Interviewer: The target is an AMP-binding protein from Nocardia, and the binder is a nanobody.
Target sequence: ARVNRLARTLIARGVGPEDRVALALRRGVDLVVAMYAVARAGGAYVPVDPDQAAERTDYILRTAAPVLVLTDRATGFTSDIAPVLAVDGAEVAVTPPAPVTDADRL
Starting nanobody: QVQLQESGGGLVQPGGSLTLSCAASGYTSGIFIVGWFRQAPGKENEGVAAIDIDNGEATYADSVKGRFTISRDNAKDTVYLRMNSLKPEDTAIYYCASFVEDPGTFTAKPYWGQGTQVTVSS

Folding the sequences together gives this model.
């Protein structure tokens, strides 16, 4: 799980201080990586239990209006309410791993 | 506010073992997950292991599964990373991070230790 690549991906998608990123991940290494990456990008996260019924997860997503939902391939969360990105997917894998600095977030 | 102190790093031969400690102080009751990260020279920061504080379940990066074990001693507010069968590619500065949930805002506030060096070399 690669923190810098994920943070760079979030910044490239325009995630910033006023944006929410939903985290549809089970508690584990991928969740801590995602929380750290969102914090490095300057955004805020919205936890979503991916094992809840779709009605409940849809309500949370419609209410929070995140700009992006993070999941992983093992969880496989899907939604038509917001774009979904797998933290272990191809887009993150090809993003340059340069360290994110405080200047990148300002 | 949470303060973290890592310890237990050092020089070890390939195949050796080390146990890292991450001792927390301050507002430790709000911690819901603790993770270990590592950064090798010239490489990006990598998540290594995490432990769910509520139920004690541990997860690992593929590169360390079967060799590393994360655990928590709740009485001491300390998380451990037992590292067995160490390889030269495990050489890195290891950091622990604790994550404290703010129930009013959904934000998690990360707290970091200063890091402890692990060097695996013959």
């Amino acid at each position: 799980a690669r923190v810098n690549r994920l943070a760079r991906t979030l910044i490239a998608r325009g995630v910033g201080p006023e944006d929410r990123v939903a985290l549809a991940l089970r508690r584990g290494v991928d969740l801590v990586v995602a929380m750290y990456a969102v914090a490095r990008a300057g955004g805020a996260y919205v936890p979503v239990d991916p094992d809840q019924a779709a009605e409940r997860t849809d309500y949370i997503l419609r209410t929070a209006a995140p700009v992006l939902v993070l999941t992983d391939r093992a969880t496989g969360f899907t939604s038509d309410i917001a774009p979904v990105l797998a933290v272990d997917g191809a887009e993150v894998a090809v993003t340059p791993p340069a360290p994110v600095t405080d200047a990148d977030r300002l | 506010q949470v303060q973290l102190q890592e310890s237990g790093g050092g020089l070890v031969q390939p195949g050796g073992s080390l146990t890292l400690s991450c001792a927390a102080s301050g507002y430790t009751s709000g911690i819901f997950i603790v993770g270990w990260f590592r950064q090798a020279p010239g490489k990006e920061n990598e998540g290594v292991a995490a432990i769910d504080i509520d139920n004690g379940e541990a997860t690992y990066a593929d590169s360390v599964k079967g060799r590393f074990t994360i655990s928590r001693d709740n009485a001491k507010d300390t998380v451990y990373l037992r590292m067995n069968s160490l390889k030269p590619e495990d050489t890195a500065i290891y950091y622990c991070a604790s994550f404290v949930e703010d129930p009013g805002t959904f934000t998690a506030k990360p707290y970091w230790g200063q890091g402890t060096q692990v060097t695996v070399s013959s």
Every structure and every outcome discussed here is computed by a structure prediction model; no assay has measured any of it.

Interviewer: Round one makes the substitution Phe106Leu in the starting design. Comment on whether it favours or disfavours binding to the target.

Designer: It is predicted to do neither, so the starting design remains the baseline, meaning the best design so far. Residue 106, counting straight along the chain, sits in CDR3. Phe106 only grazes the target's Tyr45 and Pro47, and Leu106 touches the same two lightly, plus Val46. Probably little changes because one greasy side chain replaces another where contact is slight.

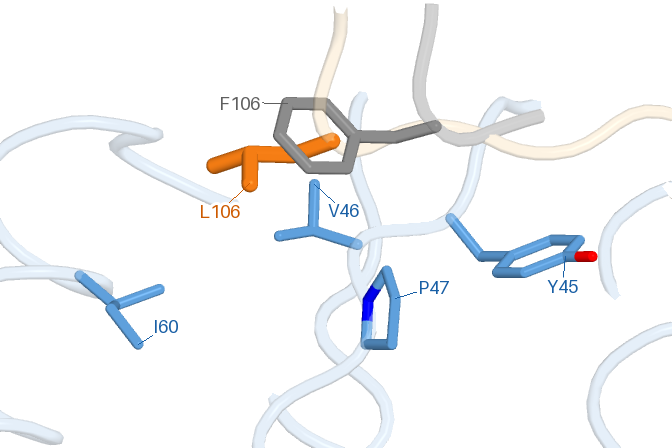
Close-up of Phe106Leu, with the old side chain in gray, the new one in orange and target residues Tyr45, Val46, Pro47 and Ile60 in blue. Here and below, any dashes link polar atoms that lie close in one sampled model; only those that persist from model to model count as bonds in the text.

Interviewer: Round two is Phe32Ile, in CDR1. Does it do anything to binding at all?

Designer: Yes, the prediction is that it weakens it, and the baseline stays put. Phe32 lies against the target's Arg27 and Met35. With Ile32 the model finds no placement it trusts, so there are no new contacts to read. Isoleucine is still hydrophobic, so the likelier loss is the flat aromatic ring.

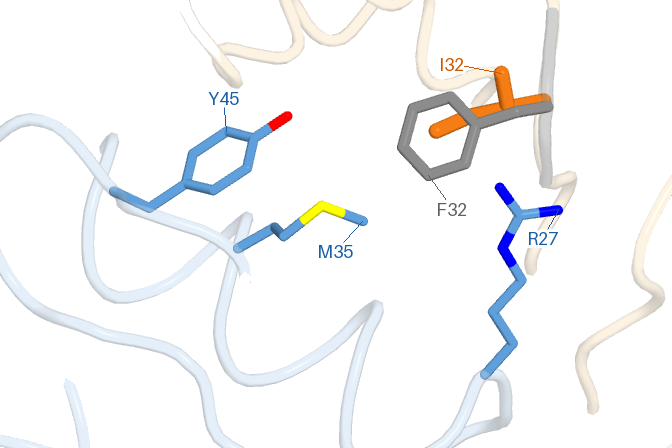
Close-up of Phe32Ile, the variant laid onto the earlier design's pose, with target residues Arg27, Met35 and Tyr45.

Interviewer: Round three is Phe99Trp, in CDR3. Does it give this binder better affinity for the target than the baseline has?

Designer: Yes, better predicted affinity, and Trp99 is carried forward into a new baseline. Phe99 packs against the target's Val32 and Met35, and Trp99 keeps both. Elsewhere, the binder's Asn45 now rests on the target's Tyr36. A larger aromatic surface on the same hydrophobic patch may be what helps.

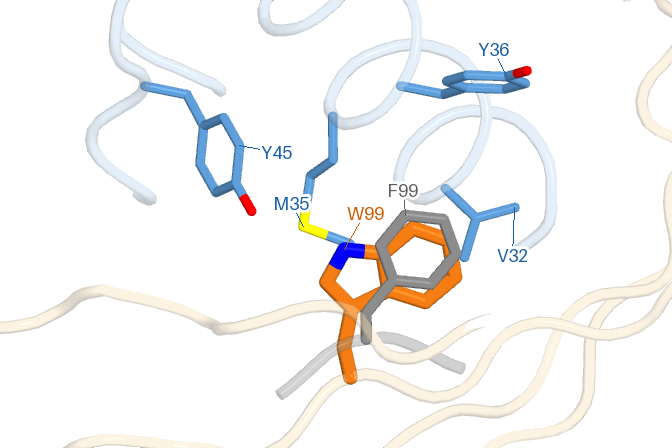
Close-up of Phe99Trp, with target residues Val32, Met35, Tyr36 and Tyr45.

Interviewer: Round four stays at that position with Trp99Leu. Should this substitution be avoided?

Designer: Yes, predicted binding drops a long way, and Trp99 stays. The tryptophan's packing on Val32 and Met35 has no dependable replacement, because the leucine variant gets no reliable pose. Leucine is hydrophobic but smaller and not aromatic, which suggests that grease alone is not enough here.

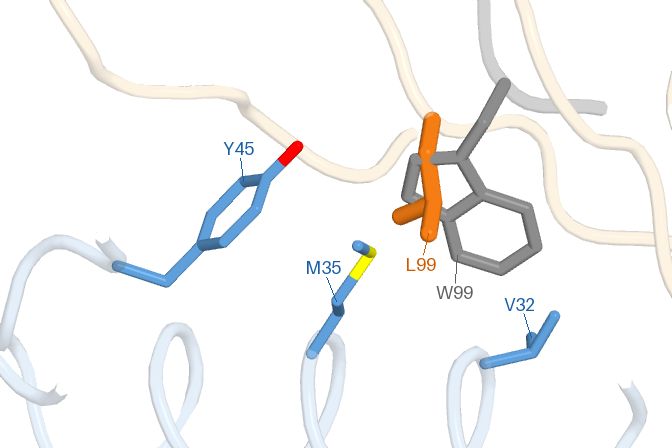
Close-up of Trp99Leu, with target residues Val32, Met35 and Tyr45.

Interviewer: Round five is Thr107Arg, also in CDR3. With respect to the target, does this variant bind more tightly than the baseline?

Designer: No; binding is predicted to be much weaker, and the baseline is unchanged. Thr107 has no lasting contact with the target, and the arginine variant's pose is too uncertain to interpret. A long, charged side chain may disturb the loop, but the contacts don't show how.

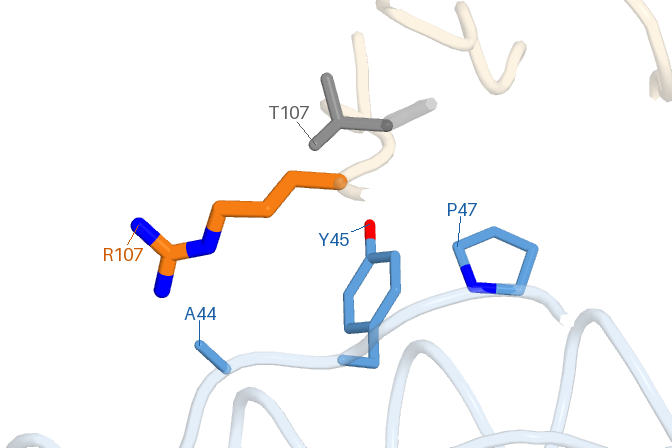
Close-up of Thr107Arg, with target residues Ala44, Tyr45 and Pro47.

Interviewer: Round six is Thr59Val, in CDR2. Judge the variant: does binding to the target drop?

Designer: Yes, it is predicted to drop heavily, so Thr59 is kept. Its side chain hydrogen-bonds to the backbone of the target's Val29 while packing on Gly28. Valine is close to threonine in size but has no hydroxyl, so the missing hydrogen bond is the natural suspect. The variant itself has no trustworthy pose.

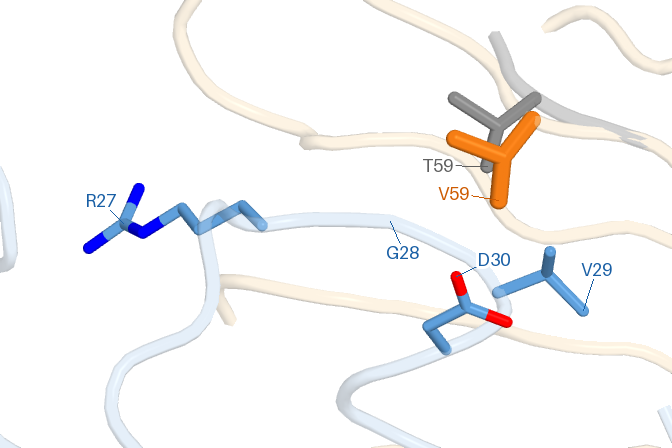
Close-up of Thr59Val, the variant laid onto the earlier design's pose, with target residues Arg27, Gly28, Val29 and Asp30.

Interviewer: Round seven is Ala50Tyr, in CDR2. Comment on whether it favours or disfavours binding.

Designer: It strongly disfavours binding, according to the prediction, and the baseline holds. Ala50 nestles against the target's Gly28, Val29 and Val32. Tyrosine is far bulkier, and probably has no room in so close a contact. The model offers no firm pose to confirm that.

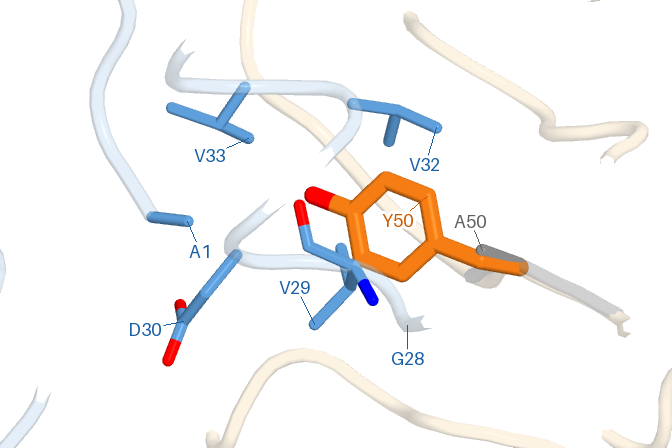
Close-up of Ala50Tyr, the variant laid onto the earlier design's pose, with target residues Ala1, Gly28, Val29, Asp30, Val32 and Val33.

Interviewer: Round eight is Ile33Trp, in CDR1. Does it do anything to binding?

Designer: Yes, it is predicted to weaken it greatly, and Ile33 stays. Ile33 packs on the target's Arg27, Gly28 and Val32. Tryptophan is also hydrophobic but much larger, so size is the plausible problem. Again, the variant's placement is unresolved.

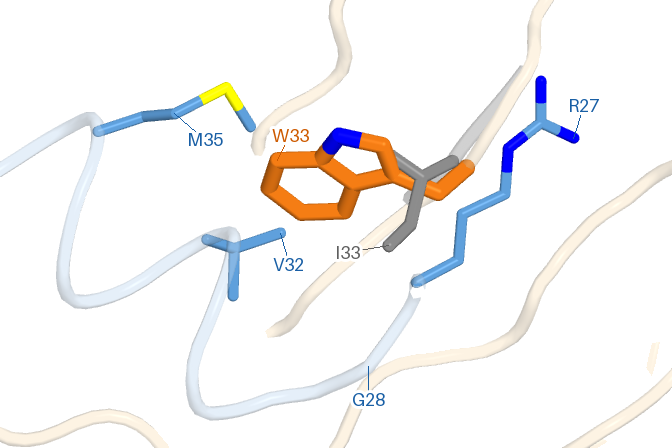
Close-up of Ile33Trp, the variant laid onto the earlier design's pose, with target residues Arg27, Gly28, Val32 and Met35.

Interviewer: Round nine is Glu57Arg, in CDR2, which reverses a charge. Is affinity better than the baseline's?

Designer: Yes, better predicted affinity, and Arg57 joins Trp99 in the new baseline. Yet neither Glu57 nor Arg57 has a steady contact with the target. Elsewhere, the binder's Phe106 gains packing on the target's Tyr59, while Glu44 loses a salt bridge with Arg5 and Asn45 loses its contacts with Val3. Those mixed shifts don't explain the gain.

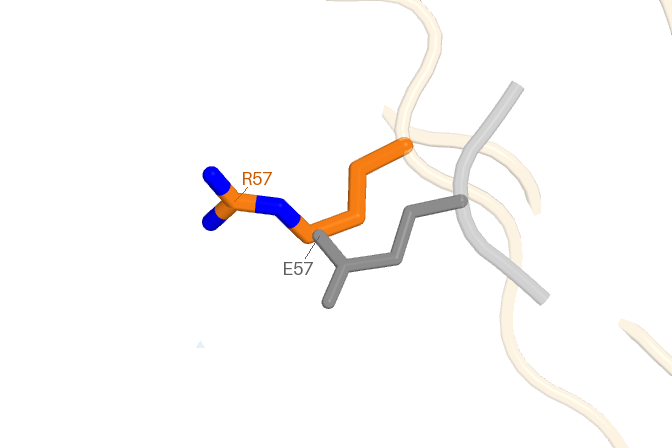
Close-up of Glu57Arg, where no target residue is close enough to be drawn.

Interviewer: Round ten is Trp99Phe, restoring the starting residue at 99 while Arg57 stays. Should it be avoided?

Designer: Yes, predicted binding drops sharply, and Trp99 is retained. In this baseline Trp99 packs on the target's Val32, Met35 and Tyr45 and also hydrogen-bonds to Tyr45. Phe99 keeps all the packing but cannot make a side-chain hydrogen bond. That loss, along with the smaller ring, may outweigh new contacts from the binder's Phe32 to Met35 and Pro110 to Tyr45.

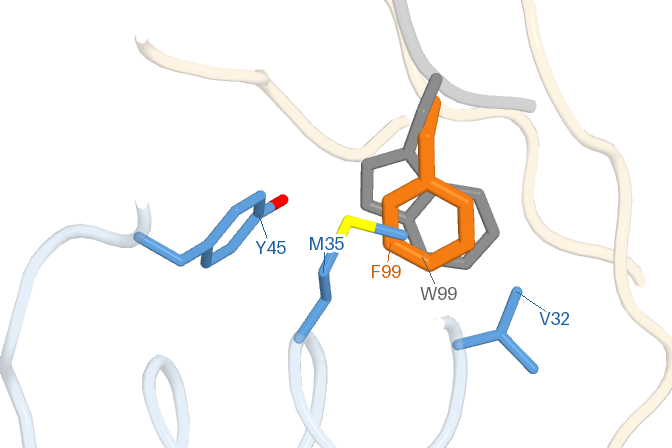
Close-up of Trp99Phe, with target residues Val32, Met35 and Tyr45.

Interviewer: Round eleven is Thr107Asn. Does this variant bind the target more tightly than the baseline?

Designer: No; binding is predicted to be far weaker, and Thr107 remains. It brushes the target's Tyr45, Val46 and Pro47 only lightly, and Asn107 has no clear pose. Asparagine is polar and uncharged, so charge can't be the whole story at 107. The contacts leave the cause open.

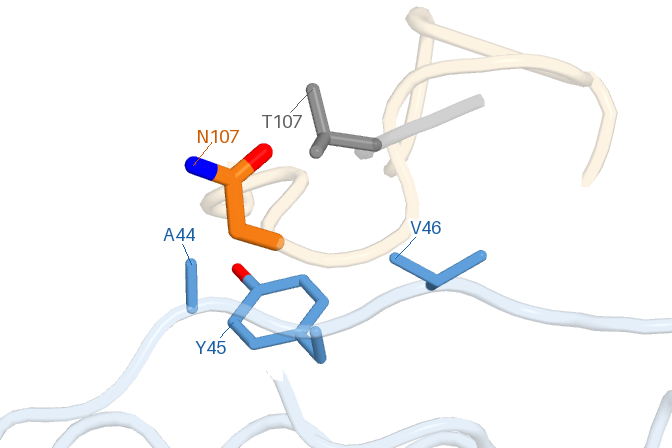
Close-up of Thr107Asn, the variant laid onto the earlier design's pose, with target residues Ala44, Tyr45 and Val46.

Interviewer: Round twelve is Ala108Lys, in CDR3. Does binding to the target drop?

Designer: Yes, by a wide margin in the prediction, and Ala108 is kept. Ala108 shares a backbone-to-backbone hydrogen bond with the target's Tyr45 and packs on Tyr45 and Pro47. Lys108 has only a faint touch on Tyr45, and the whole pose shifts. The hydrogen bond from Trp99 to Tyr45 goes too. A long, charged side chain seems ill suited to this snug spot.

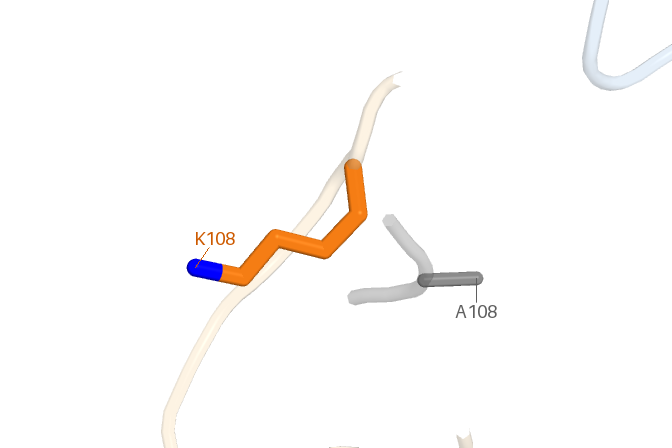
Close-up of Ala108Lys, the old binder laid onto the new pose, where no target residue is close enough to be drawn.

Interviewer: Round thirteen is Phe32Glu, which sets a negative charge near the target's Arg27. Does it favour or disfavour binding?

Designer: It is predicted to disfavour binding strongly, so Phe32 stays. Glu32 still packs on Arg27 and does add a salt bridge with it. However, the binder's Asn45 loses a hydrogen bond to Tyr36, and Phe106 loses its packing on Tyr59. The new charge pair apparently doesn't make up for losing the aromatic ring.

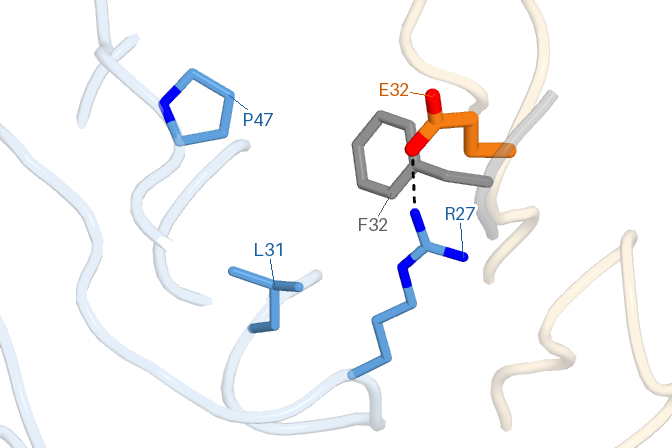
Close-up of Phe32Glu, with target residues Arg27, Leu31 and Pro47.

Interviewer: Round fourteen is Asp54Tyr, in CDR2. Does it do anything to binding?

Designer: Yes, it weakens it, by the model's estimate, and the baseline keeps Asp54. The aspartate forms a salt bridge with the target's Arg27. Tyr54 packs on that same arginine but carries no negative charge to pair with it, which probably accounts for the loss.

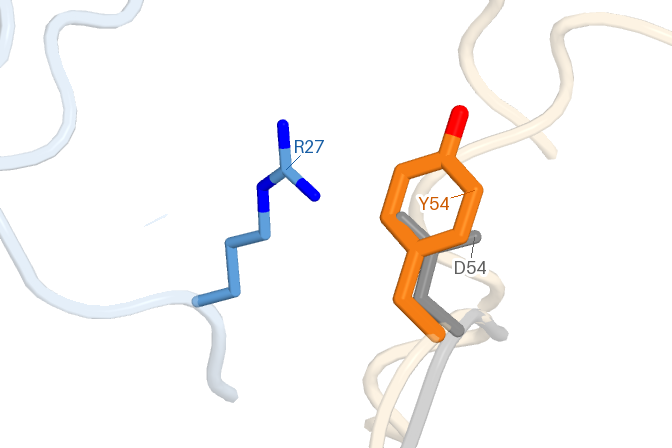
Close-up of Asp54Tyr, with target residue Arg27.

Interviewer: Round fifteen is Thr59Trp. Is affinity for the target better than the baseline's?

Designer: No, much poorer predicted affinity, and Thr59 remains. It packs on the target's Gly28 and Val29 and hydrogen-bonds to the backbone of Val29. Tryptophan lacks the hydroxyl, as valine does, and is much bulkier as well. Its pose is too unsure to separate the two effects.

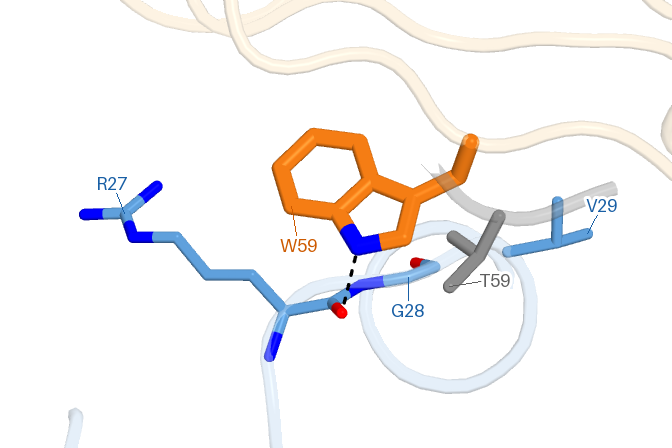
Close-up of Thr59Trp, with target residues Arg27, Gly28 and Val29.

Interviewer: Round sixteen is Ala108Met, uncharged this time. Should it be avoided?

Designer: Yes, binding is predicted to drop, though less severely than with lysine, and Ala108 stays. Met108 still packs on Tyr45 and Pro47, and its backbone still hydrogen-bonds to Tyr45. But Trp99 loses its packing on Tyr45, and Phe106 loses Tyr59 and Ile60. The extra bulk may be nudging these neighbours away, despite a new salt bridge from the binder's Glu44 to Arg5.

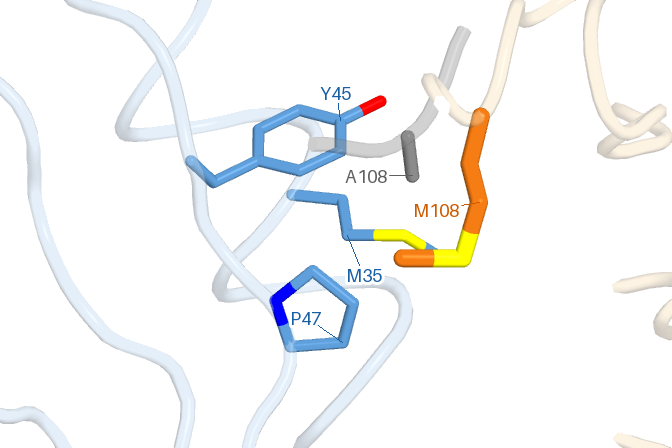
Close-up of Ala108Met, with target residues Met35, Tyr45 and Pro47.

Interviewer: Round seventeen is Glu101Asp, in CDR3, which keeps the charge and shortens the side chain. Is binding tighter than the baseline's?

Designer: No; it is predicted to be far weaker, and Glu101 is kept. Glu101 makes only marginal contact with the target's Arg27 and Pro47, and Asp101 has no settled pose. The shorter reach is the obvious difference, but such thin contacts don't really explain so large a fall.

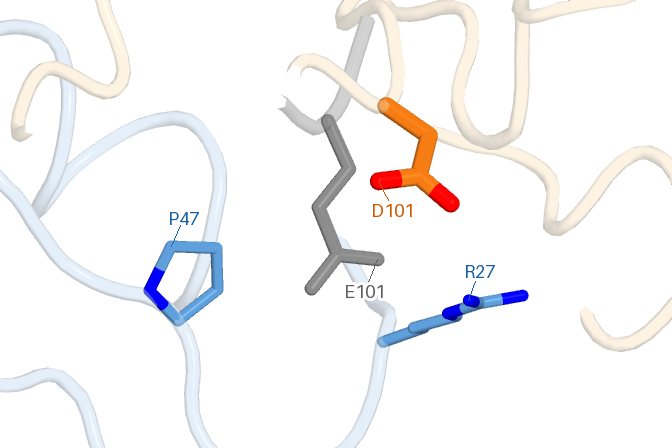
Close-up of Glu101Asp, the variant laid onto the earlier design's pose, with target residues Arg27 and Pro47.

Interviewer: Round eighteen is Phe32Gln. Does binding to the target drop?

Designer: Yes, steeply, in the prediction, and the baseline stands. Gln32 keeps the packing on Arg27 and adds a hydrogen bond to it, yet still loses out. As with isoleucine and glutamate, what has gone is the aromatic ring.

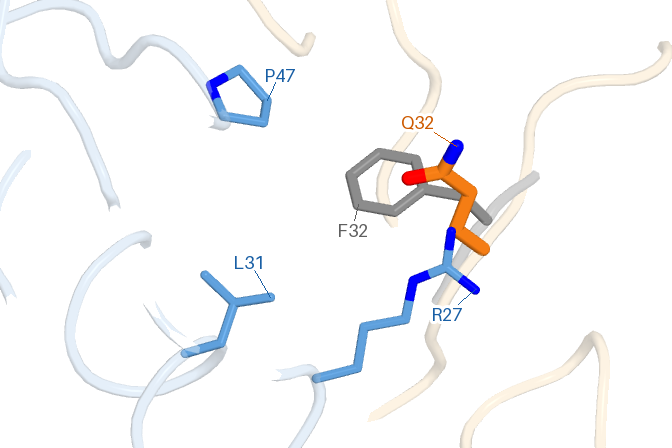
Close-up of Phe32Gln, with target residues Arg27, Leu31 and Pro47.

Interviewer: Which design is best overall?

Designer: The one carrying Phe99Trp and Glu57Arg. It is predicted to bind far better than the starting design, and the model has moderate confidence in its interface.
Final nanobody: QVQLQESGGGLVQPGGSLTLSCAASGYTSGIFIVGWFRQAPGKENEGVAAIDIDNGRATYADSVKGRFTISRDNAKDTVYLRMNSLKPEDTAIYYCASWVEDPGTFTAKPYWGQGTQVTVSS

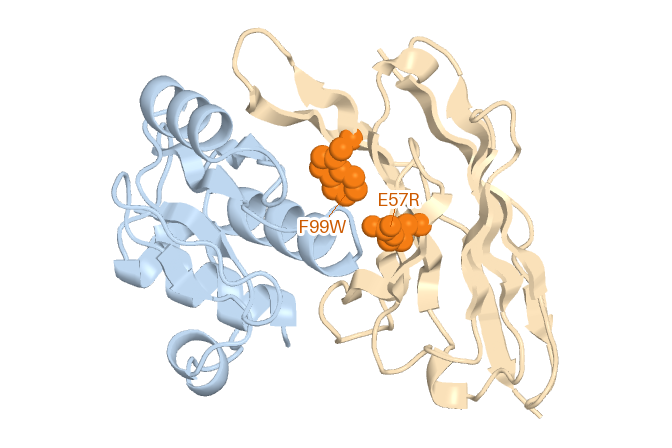
The whole final complex, with the target in pale blue, the binder in pale orange and the side chains that differ from the start as orange spheres.

Interviewer: So what does this target want from a binder?

Designer: The predictions favor a large aromatic at 99, over the target's Val32, Met35 and Tyr45. Tryptophan beats phenylalanine there in both backgrounds tried, and leucine fares badly. They also favor phenylalanine at 32, beside Arg27: isoleucine, glutamate and glutamine all lose, even when the polar ones bond to that arginine.

Arg27 does seem to reward a negative charge at 54. Asp52 also forms a salt bridge with it, though that position is untested. At 59, keep threonine, whose hydroxyl reaches the backbone of Val29.

Keep close-packed positions modest in size: alanine at 50 and 108, isoleucine at 33. The bulkier replacements tried there all lose, and lysine at 108 does worse than methionine.

Some lessons come without a mechanism. Arginine at 57 is favored over glutamate despite touching nothing steadily. Thr107 and Glu101 are best left alone, since each change tried there is costly although their contacts are slight. Position 106 tolerates leucine, but that was tried only in the starting design, before Phe106 gained its packing on Tyr59.